# Designing a minibinder for CutA

The target is the divalent-cation tolerance protein CutA from *Aphanocapsa feldmannii*.

Target sequence: MVPLKLVLTTEGSAEAADTLARHLLRRRLVACASLVPCVSLYHWKGELRRDQEVQLQLKTTAEGLAALLAAITELHGYDLPALEVLDVDAAAAFGAWVVAESQPASS

Starting binder sequence: RLAEILARMERLVAEAGASDVKPKAFFEEDNLAVNFKEGPHGGLFVKIEDAENKSNEQIFARIDARFKEWIASR

Folding the sequences together gives this model.
């Protein structure tokens, strides 16, 4: 098994989630991004809100995590985005692929 | 180029008196992603396709229109 980081964050639209995911992939901060439509309920300014959102499920390594979190914070459409990090174990071949694809290009 | 876009966004926020809204922008390939960030679930996202090949006037017109609509319904 290969240890990885699974990062969860949520954007307000499919377009925003797609744009963020493409940017993170291009910078090789994540090996893959899964985009999952969801409905979020929460209280905001004294009201119960119900919003259609898109959750990004991002796979990276412990070594790349700090750079990934910084990039999400800067680029995310929300000022206080959800950011959750899970420690996961991956099957060897998949984990090796994630490690290889999560190495930021030099230059 | 981003500096000019951010300056325009900051003017829009100031004129609306929306001090809790934080403007950010970045390019993704030739496209421009514009965020007026607000809270944990709020904000306005605008994607301007092929923005690298558009004038500042074209970009500002799109941002202005979307921001005015959003701020009125916020």
């Amino acid at each position: 098994m290969v240890p990885l980081k699974l990062v969860l964050t949520t954007e307000g639209s499919a377009e925003a989630a797609d744009t963020l995911a493409r940017h993170l992939l291009r910078r090789r901060l994540v090996a893959c991004a899964s985009l999952v439509p969801c409905v979020s309920l929460y209280h905001w300014k004294g009201e119960l809100r119900r919003d259609q959102e898109v959750q990004l499920q991002l796979k990276t390594t412990a070594e790349g995590l700090a750079a990934l979190l910084a990039a999400i914070t800067e680029l995310h459409g929300y000022d206080l985005p959800a950011l959750e990090v899970l420690d996961v174990d991956a099957a060897a071949a998949f984990g090796a692929w994630v490690v290889a694809e999560s190495q930021p290009a030099s230059s | 180029r981003l500096a000019e876009i951010l300056a325009r966004m900051e003017r829009l926020v100031a004129e609306a008196g929306a001090s809790d809204v934080k403007p950010k922008a970045f390019f993704e390939e030739d496209n421009l992603a514009v965020n007026f960030k607000e809270g944990p679930h709020g904000g306005l996202f605008v994607k301007i396709e092929d923005a690298e090949n558009k004038s500042n006037e074209q970009i500002f017109a799109r941002i202005d229109a979307r921001f005015k609509e959003w701020i009125a319904s916020r």

All structures and binding outcomes here are computed predictions, and none comes from an assay.

## Mutant 1

Problem. The starting binder is the template. What does E28N, in its first strand, do?

Solution. Computed binding goes down, so the template stays. Neither design settles into a reliable position on the target, leaving no contacts to explain the drop.

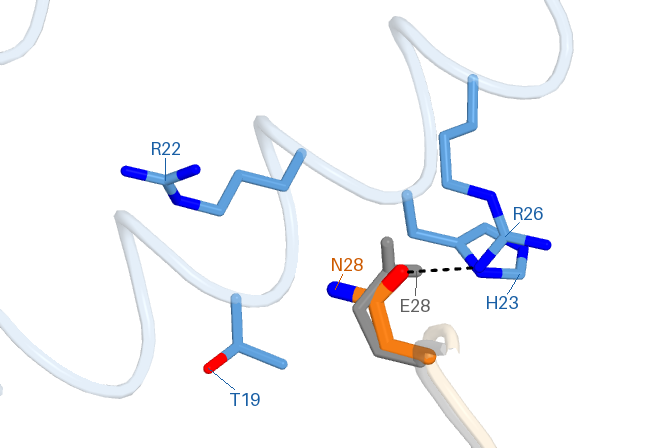
Binder mutation E28N, with the old side chain gray, the new one orange, and target T19, R22, H23 and R26 blue. Only one of the repeated predictions is pictured each time, with dashes for its possible hydrogen bonds; a bond that most other predictions lack is treated as absent in the text.

## Mutant 2

Problem. How does K37R, in the binder's second strand, compare?

Solution. Predicted affinity is about unchanged, and the template stays. The swap preserves positive charge, and the binder's placement remains uncertain.

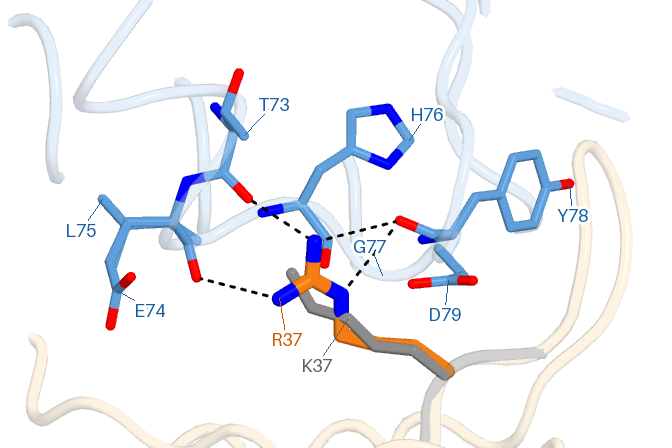
K37R beside target residues T73 through D79.

## Mutant 3

Problem. What follows from R1M in the opening loop, V13I in the first helix and F26Y in the first strand?

Solution. Predicted affinity rises sharply, and this becomes the template. The binder now docks convincingly, with its Y26 against target T19, H23 and L75. Binder M1 and I13 make no lasting target contact. Tyrosine's ring and hydroxyl plausibly suit this partly polar patch, though its contribution is not isolated.

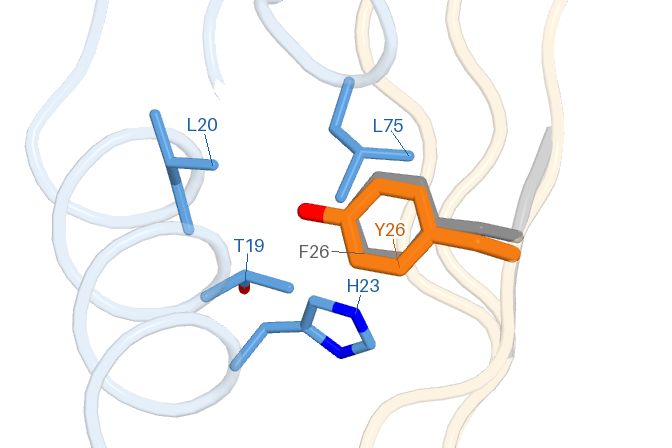
F26Y with target T19, L20, H23 and L75.

## Mutant 4

Problem. How does the binder fare with A33T in strand 2, P40F in a loop and F45Y in strand 3?

Solution. The predicted effect is strongly negative, and the mutant is dropped. Reliable docking disappears. In the template, binder A33 grazes target T19, P40 rests on target W44 and L80, and F45 covers target E15, A16 and T19. All three side chains grow, so crowding is possible.

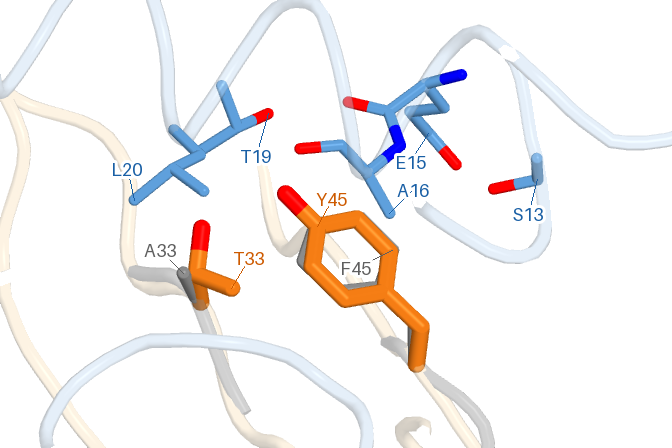
F45Y and A33T laid onto the earlier design's pose, near target S13, E15, A16, T19 and L20.

## Mutant 5

Problem. What happens with F27L in strand 1, P40V in the loop and Q58E in helix 2?

Solution. Computed binding goes up, and all three are carried forward. Binder L27 still only brushes target H23, and E58 has no stable target contact. Binder V40 keeps proline's contacts with target W44 and L80, while binder H41 newly leans on W44. Valine may let the loop settle better, but the credit cannot be divided.

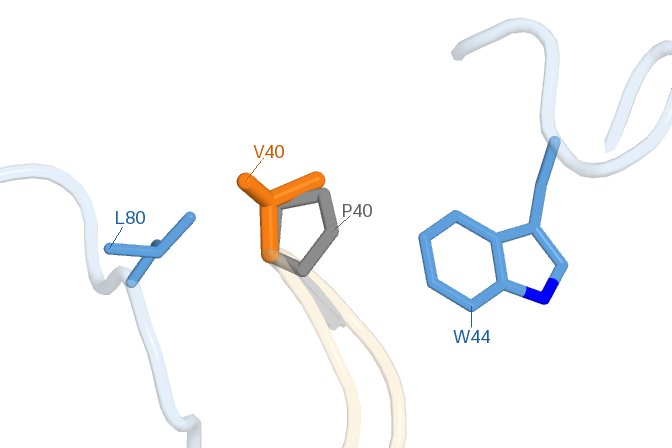
P40V beside target W44 and L80.

## Mutant 6

Problem. What do E38S in strand 2, H41G in the loop and K47L in strand 3 do together?

Solution. The mutant is predicted to bind far more weakly and is set aside. Binder position 38 loses its salt bridge to target K45. Glycine at 41 gives up histidine's hydrogen bond to target E53 and its close fit against target Y42 and W44. These losses probably matter more than K47L, which preserves contact with target E15. A new hydrogen bond from binder Y26 to the target's L20 backbone does not compensate.

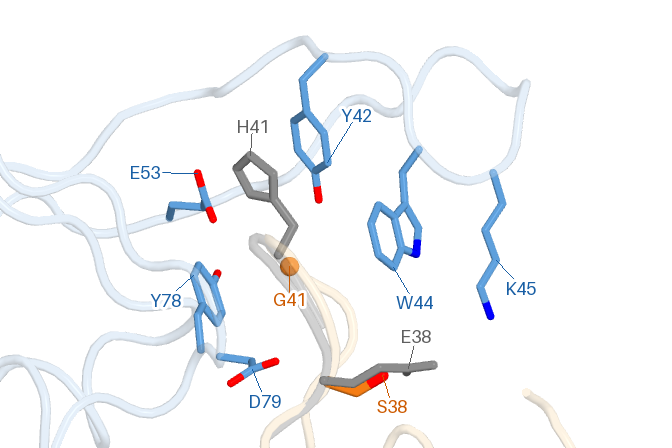
H41G and E38S with target Y42, W44, K45, E53, Y78 and D79.

## Mutant 7

Problem. How do Y26M in strand 1, N35L in strand 2 and H41L in the loop affect the binder?

Solution. Predicted affinity falls steeply, so the template stays. No dependable docking remains. The binder loses the Y26 ring and both the N35 and H41 hydrogen bonds, to the target's L75 backbone and E53 respectively. Leucine side chains cannot supply those bonds, though any of the mutations could be responsible.

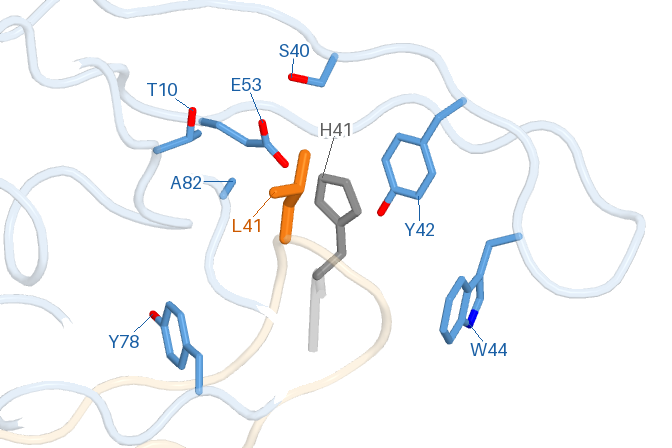
H41L among target S40, Y42, W44, E53 and Y78.

## Mutant 8

Problem. What results from E28F in strand 1, with E29T and H41R in loops?

Solution. Computed binding goes far down, and nothing is kept. The binder's placement becomes uncertain. In the template, binder E28 and E29 both form salt bridges with target R26, and E28 hydrogen-bonds to target H23. Removing both acids plausibly hurts, but H41 is replaced too.

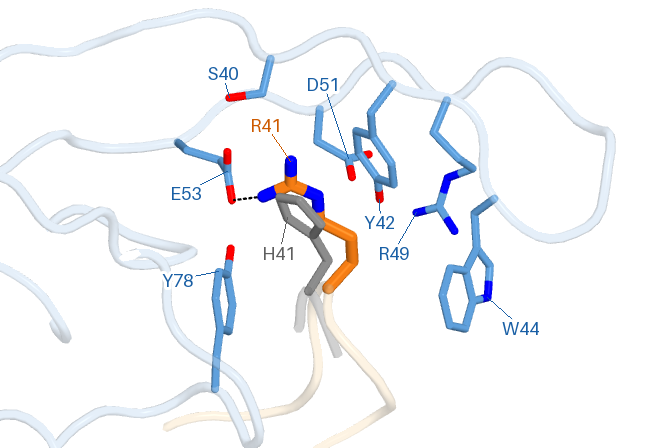
H41R near target Y42, W44, R49, D51 and E53.

## Mutant 9

Problem. What does G42D, in the binder's third strand, do alone?

Solution. The predicted effect is negative, and the template stays. Glycine only skims target W44, G77 and Y78, whereas aspartate hydrogen-bonds to W44 and forms salt bridges with target K45 and R49. These apparently favorable contacts do not explain the decline.

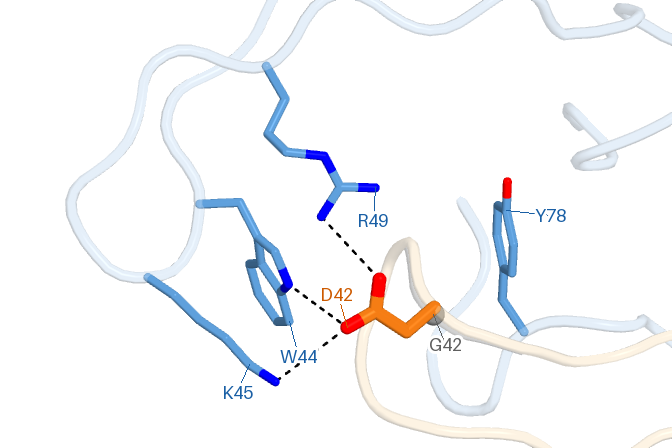
G42D with target W44, K45, R49 and Y78.

## Mutant 10

Problem. What about K24R in strand 1, E29L in a loop and K47R in strand 3?

Solution. Computed binding holds roughly level, and the template stays. Binder R24 keeps the salt bridge to target E74 but loses contact with target L75. Binder L29 touches target R26 without pairing with its charge. Binder R47 adds a salt bridge to target D18 and a hydrogen bond to target T19. Gains and losses may cancel.

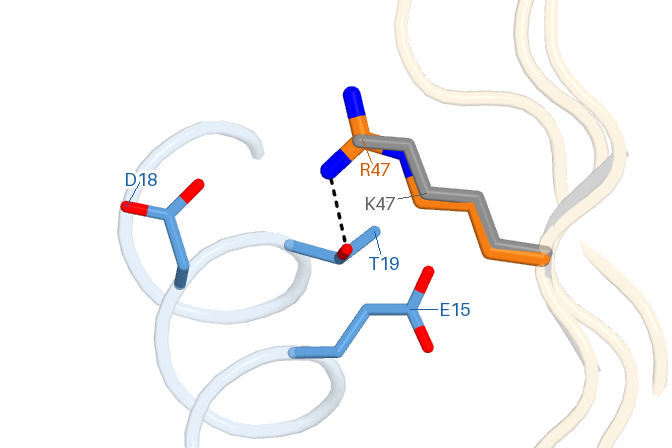
K47R beside target E15, D18 and T19.

## Mutant 11

Problem. How does the binder respond to E38V, H41G and G42P, around the loop joining strands 2 and 3?

Solution. Predicted affinity falls a long way, and the mutant is discarded. Binder P42 reaches target G12, D51 and Y78, but the links from binder 38 to target K45 and from binder 41 to target E53 vanish. Binder K37 also loses its hydrogen bonds to the target backbone at T73, E74 and H76, suggesting that the disturbance spreads.

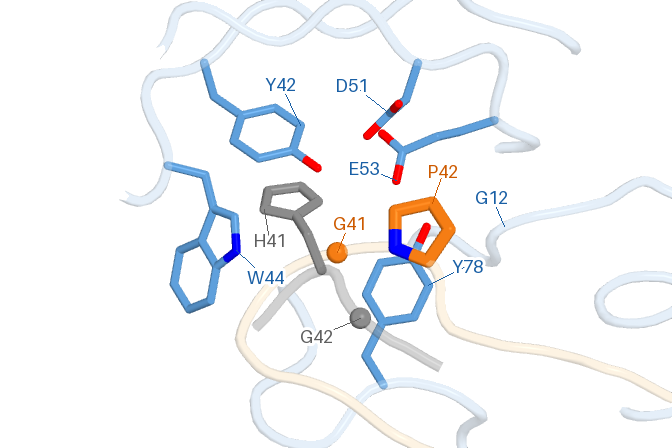
G42P and H41G with target G12, Y42, W44, D51, E53 and Y78.

## Mutant 12

Problem. What is the effect of E28N and E38D in the strands, plus H41K in the loop?

Solution. The predicted effect is heavily negative, so the template stays. Binder N28 hydrogen-bonds to the target's T19 backbone but forfeits the salt bridge to target R26 and the hydrogen bond to target H23. The shorter D38 no longer pairs with target K45. Binder K41 forms a salt bridge with target E53 but trades contact with target W44 for Y78. The new bonds appear insufficient to replace the old.

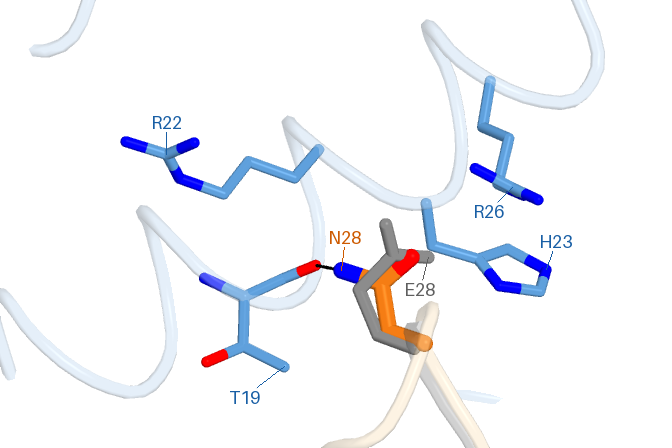
E28N near target T19, R22, H23 and R26.

## Mutant 13

Problem. What happens with E38G and G39S in strand 2 and G42D in strand 3?

Solution. The mutant is predicted to bind more tightly and becomes the template. Binder G38 trades the salt bridge to target K45 for a backbone-to-backbone hydrogen bond with target D79, while position 39 loses its backbone bonds to target D79 and L80. Binder D42 only grazes target G77 and Y78. Elsewhere, binder E28 nestles against target R26, and binder H41 leaves target W44. Since G42D alone lowers predicted affinity, the gain likely needs the neighboring changes, perhaps through shifted strand pairing.

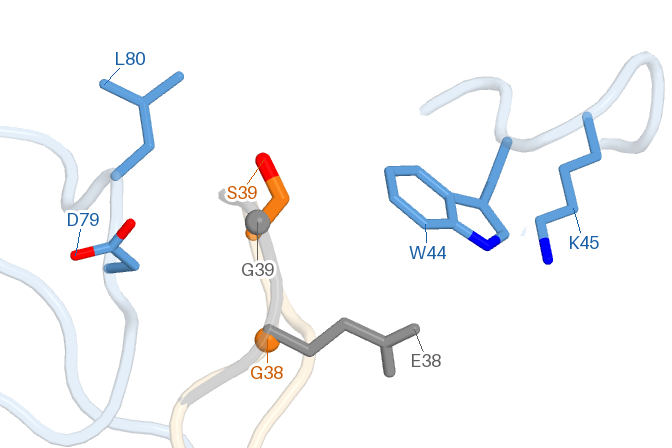
G39S and E38G with target W44, K45, D79 and L80.

## Mutant 14

Problem. What does S39V, in the binder's second strand, change?

Solution. Predicted affinity is essentially steady, and serine stays. Valine, which favors strands, restores backbone hydrogen bonds to target D79 and L80 and sits against L80, where serine makes only glancing contact. The extra contacts bring no evident benefit.

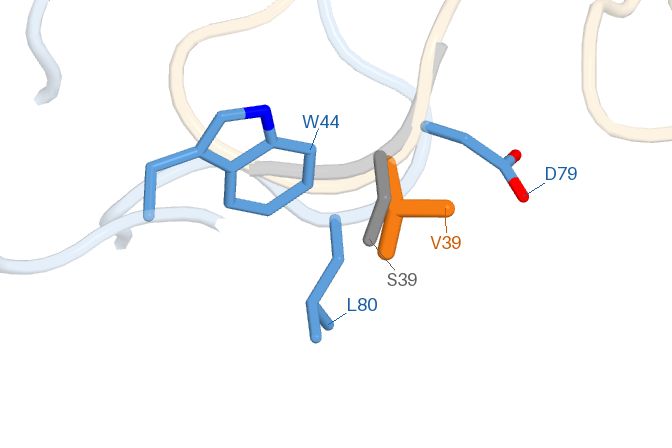
S39V beside target W44, D79 and L80.

## Mutant 15

Problem. How does M9Q, in the binder's first helix, fare?

Solution. Computed binding goes up, and Q9 joins the template. Neither side chain holds a contact with the target, so the interface offers no explanation. An effect on the binder's own fold is possible.

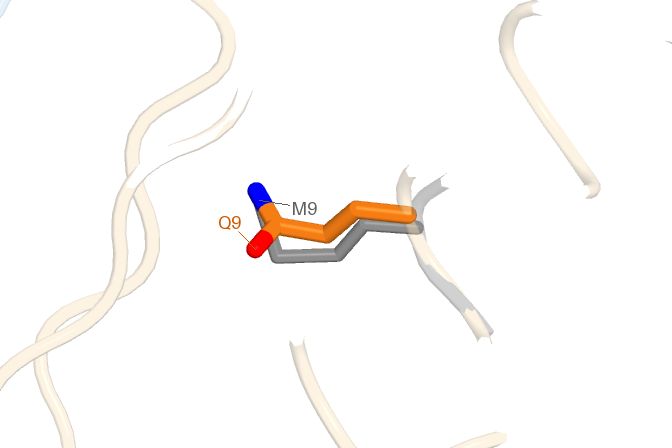
M9Q, with no target residue close enough to be drawn.

## Mutant 16

Problem. What comes of L27S in strand 1, K37Y in strand 2 and H41Y in the loop?

Solution. The mutant is predicted to bind much more weakly and is dropped. Binder Y37 hydrogen-bonds to target E11 but lacks lysine's bonds to the target backbone at T73, E74 and H76. Binder Y41 touches target E53 without histidine's hydrogen bond, and binder K24 loses its salt bridge to target E74. Binder S27 gains a backbone hydrogen bond with target H23, but the bulky rings may disrupt more than this repairs.

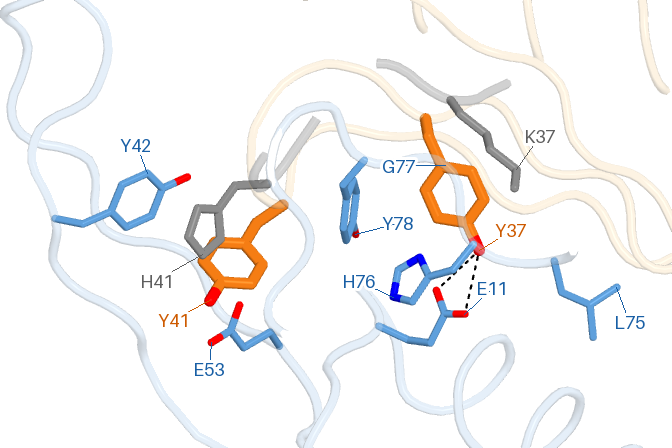
K37Y and H41Y with target E11, Y42, E53 and L75 through Y78.

## Mutant 17

Problem. What do Y26F and L27Y in strand 1 do alongside G38E in strand 2?

Solution. Predicted affinity falls sharply, and the template stays. Binder F26 and Y27 touch the same target residues as their predecessors. Binder E38 regains the salt bridge to target K45, and backbone pairing with target D79 shifts to binder S39. Binder E28 loses its hydrogen bond to target H23. Phenylalanine at 26 also appears in the uncertainly docked start, hinting that tyrosine's hydroxyl matters, though no mutant isolates it.

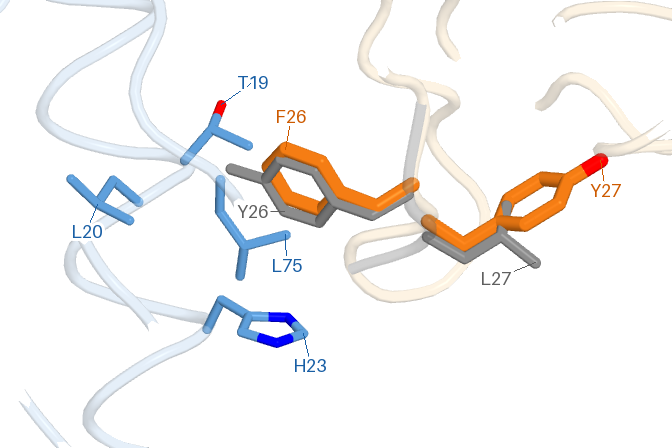
Y26F and L27Y near target T19, L20, H23 and L75.

## Mutant 18

Problem. What does Y26K, in the binder's first strand, do alone?

Solution. Computed binding goes down steeply, and tyrosine stays. Lysine abandons target T19, H23 and L75 and approaches the like charge of target R27. It forms a salt bridge with target E74, while binder K24 loses its own. This patch seems to need ring contact more than another positive charge.

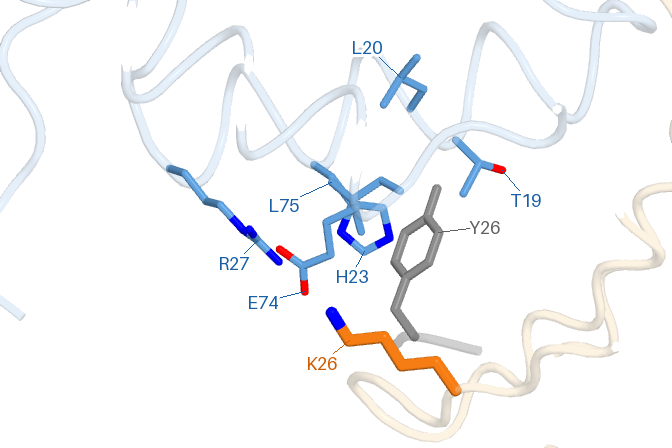
Y26K with target T19, L20, H23, R27, E74 and L75.

## What the target wants

Mutant 15 is the best design overall, predicted to bind far more tightly than the start, with a confidently modelled interface.

Final binder sequence: MLAEILARQERLIAEAGASDVKPKAYLEEDNLAVNFKGSVHDGLFVKIEDAENKSNEEIFARIDARFKEWIASR

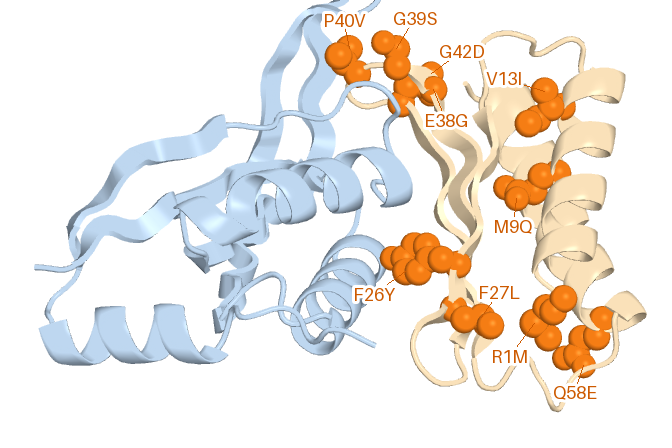
The final complex, with the target pale blue, the binder pale orange and side chains that differ from the start as orange spheres.

The predictions favor tyrosine at binder 26 against target T19, H23 and L75, the side-chain preference best supported by a single mutation. Other preferences are less certain. Binder F45 offers a ring to target E15, A16 and T19, and V40 a compact hydrophobic group to target W44 and L80.

Around these, the modelled interface pairs charges: binder K22 with target D79, K24 with target E74, and E28 and E29 with target R26. Binder N35 and K37 supply hydrogen-bond donors to the target backbone from T73 to H76, and H41 bonds to target E53. Binder G38 pairs with the target's D79 backbone, in a combination with S39 and D42 that is best kept together.

The predictions argue against lysine at binder 26 and, more tentatively, against removing the acid at 28 or replacing H41, whose substitutions always accompany other mutations. They also caution against adding salt bridges for their own sake, since new ones can leave computed binding level or lower.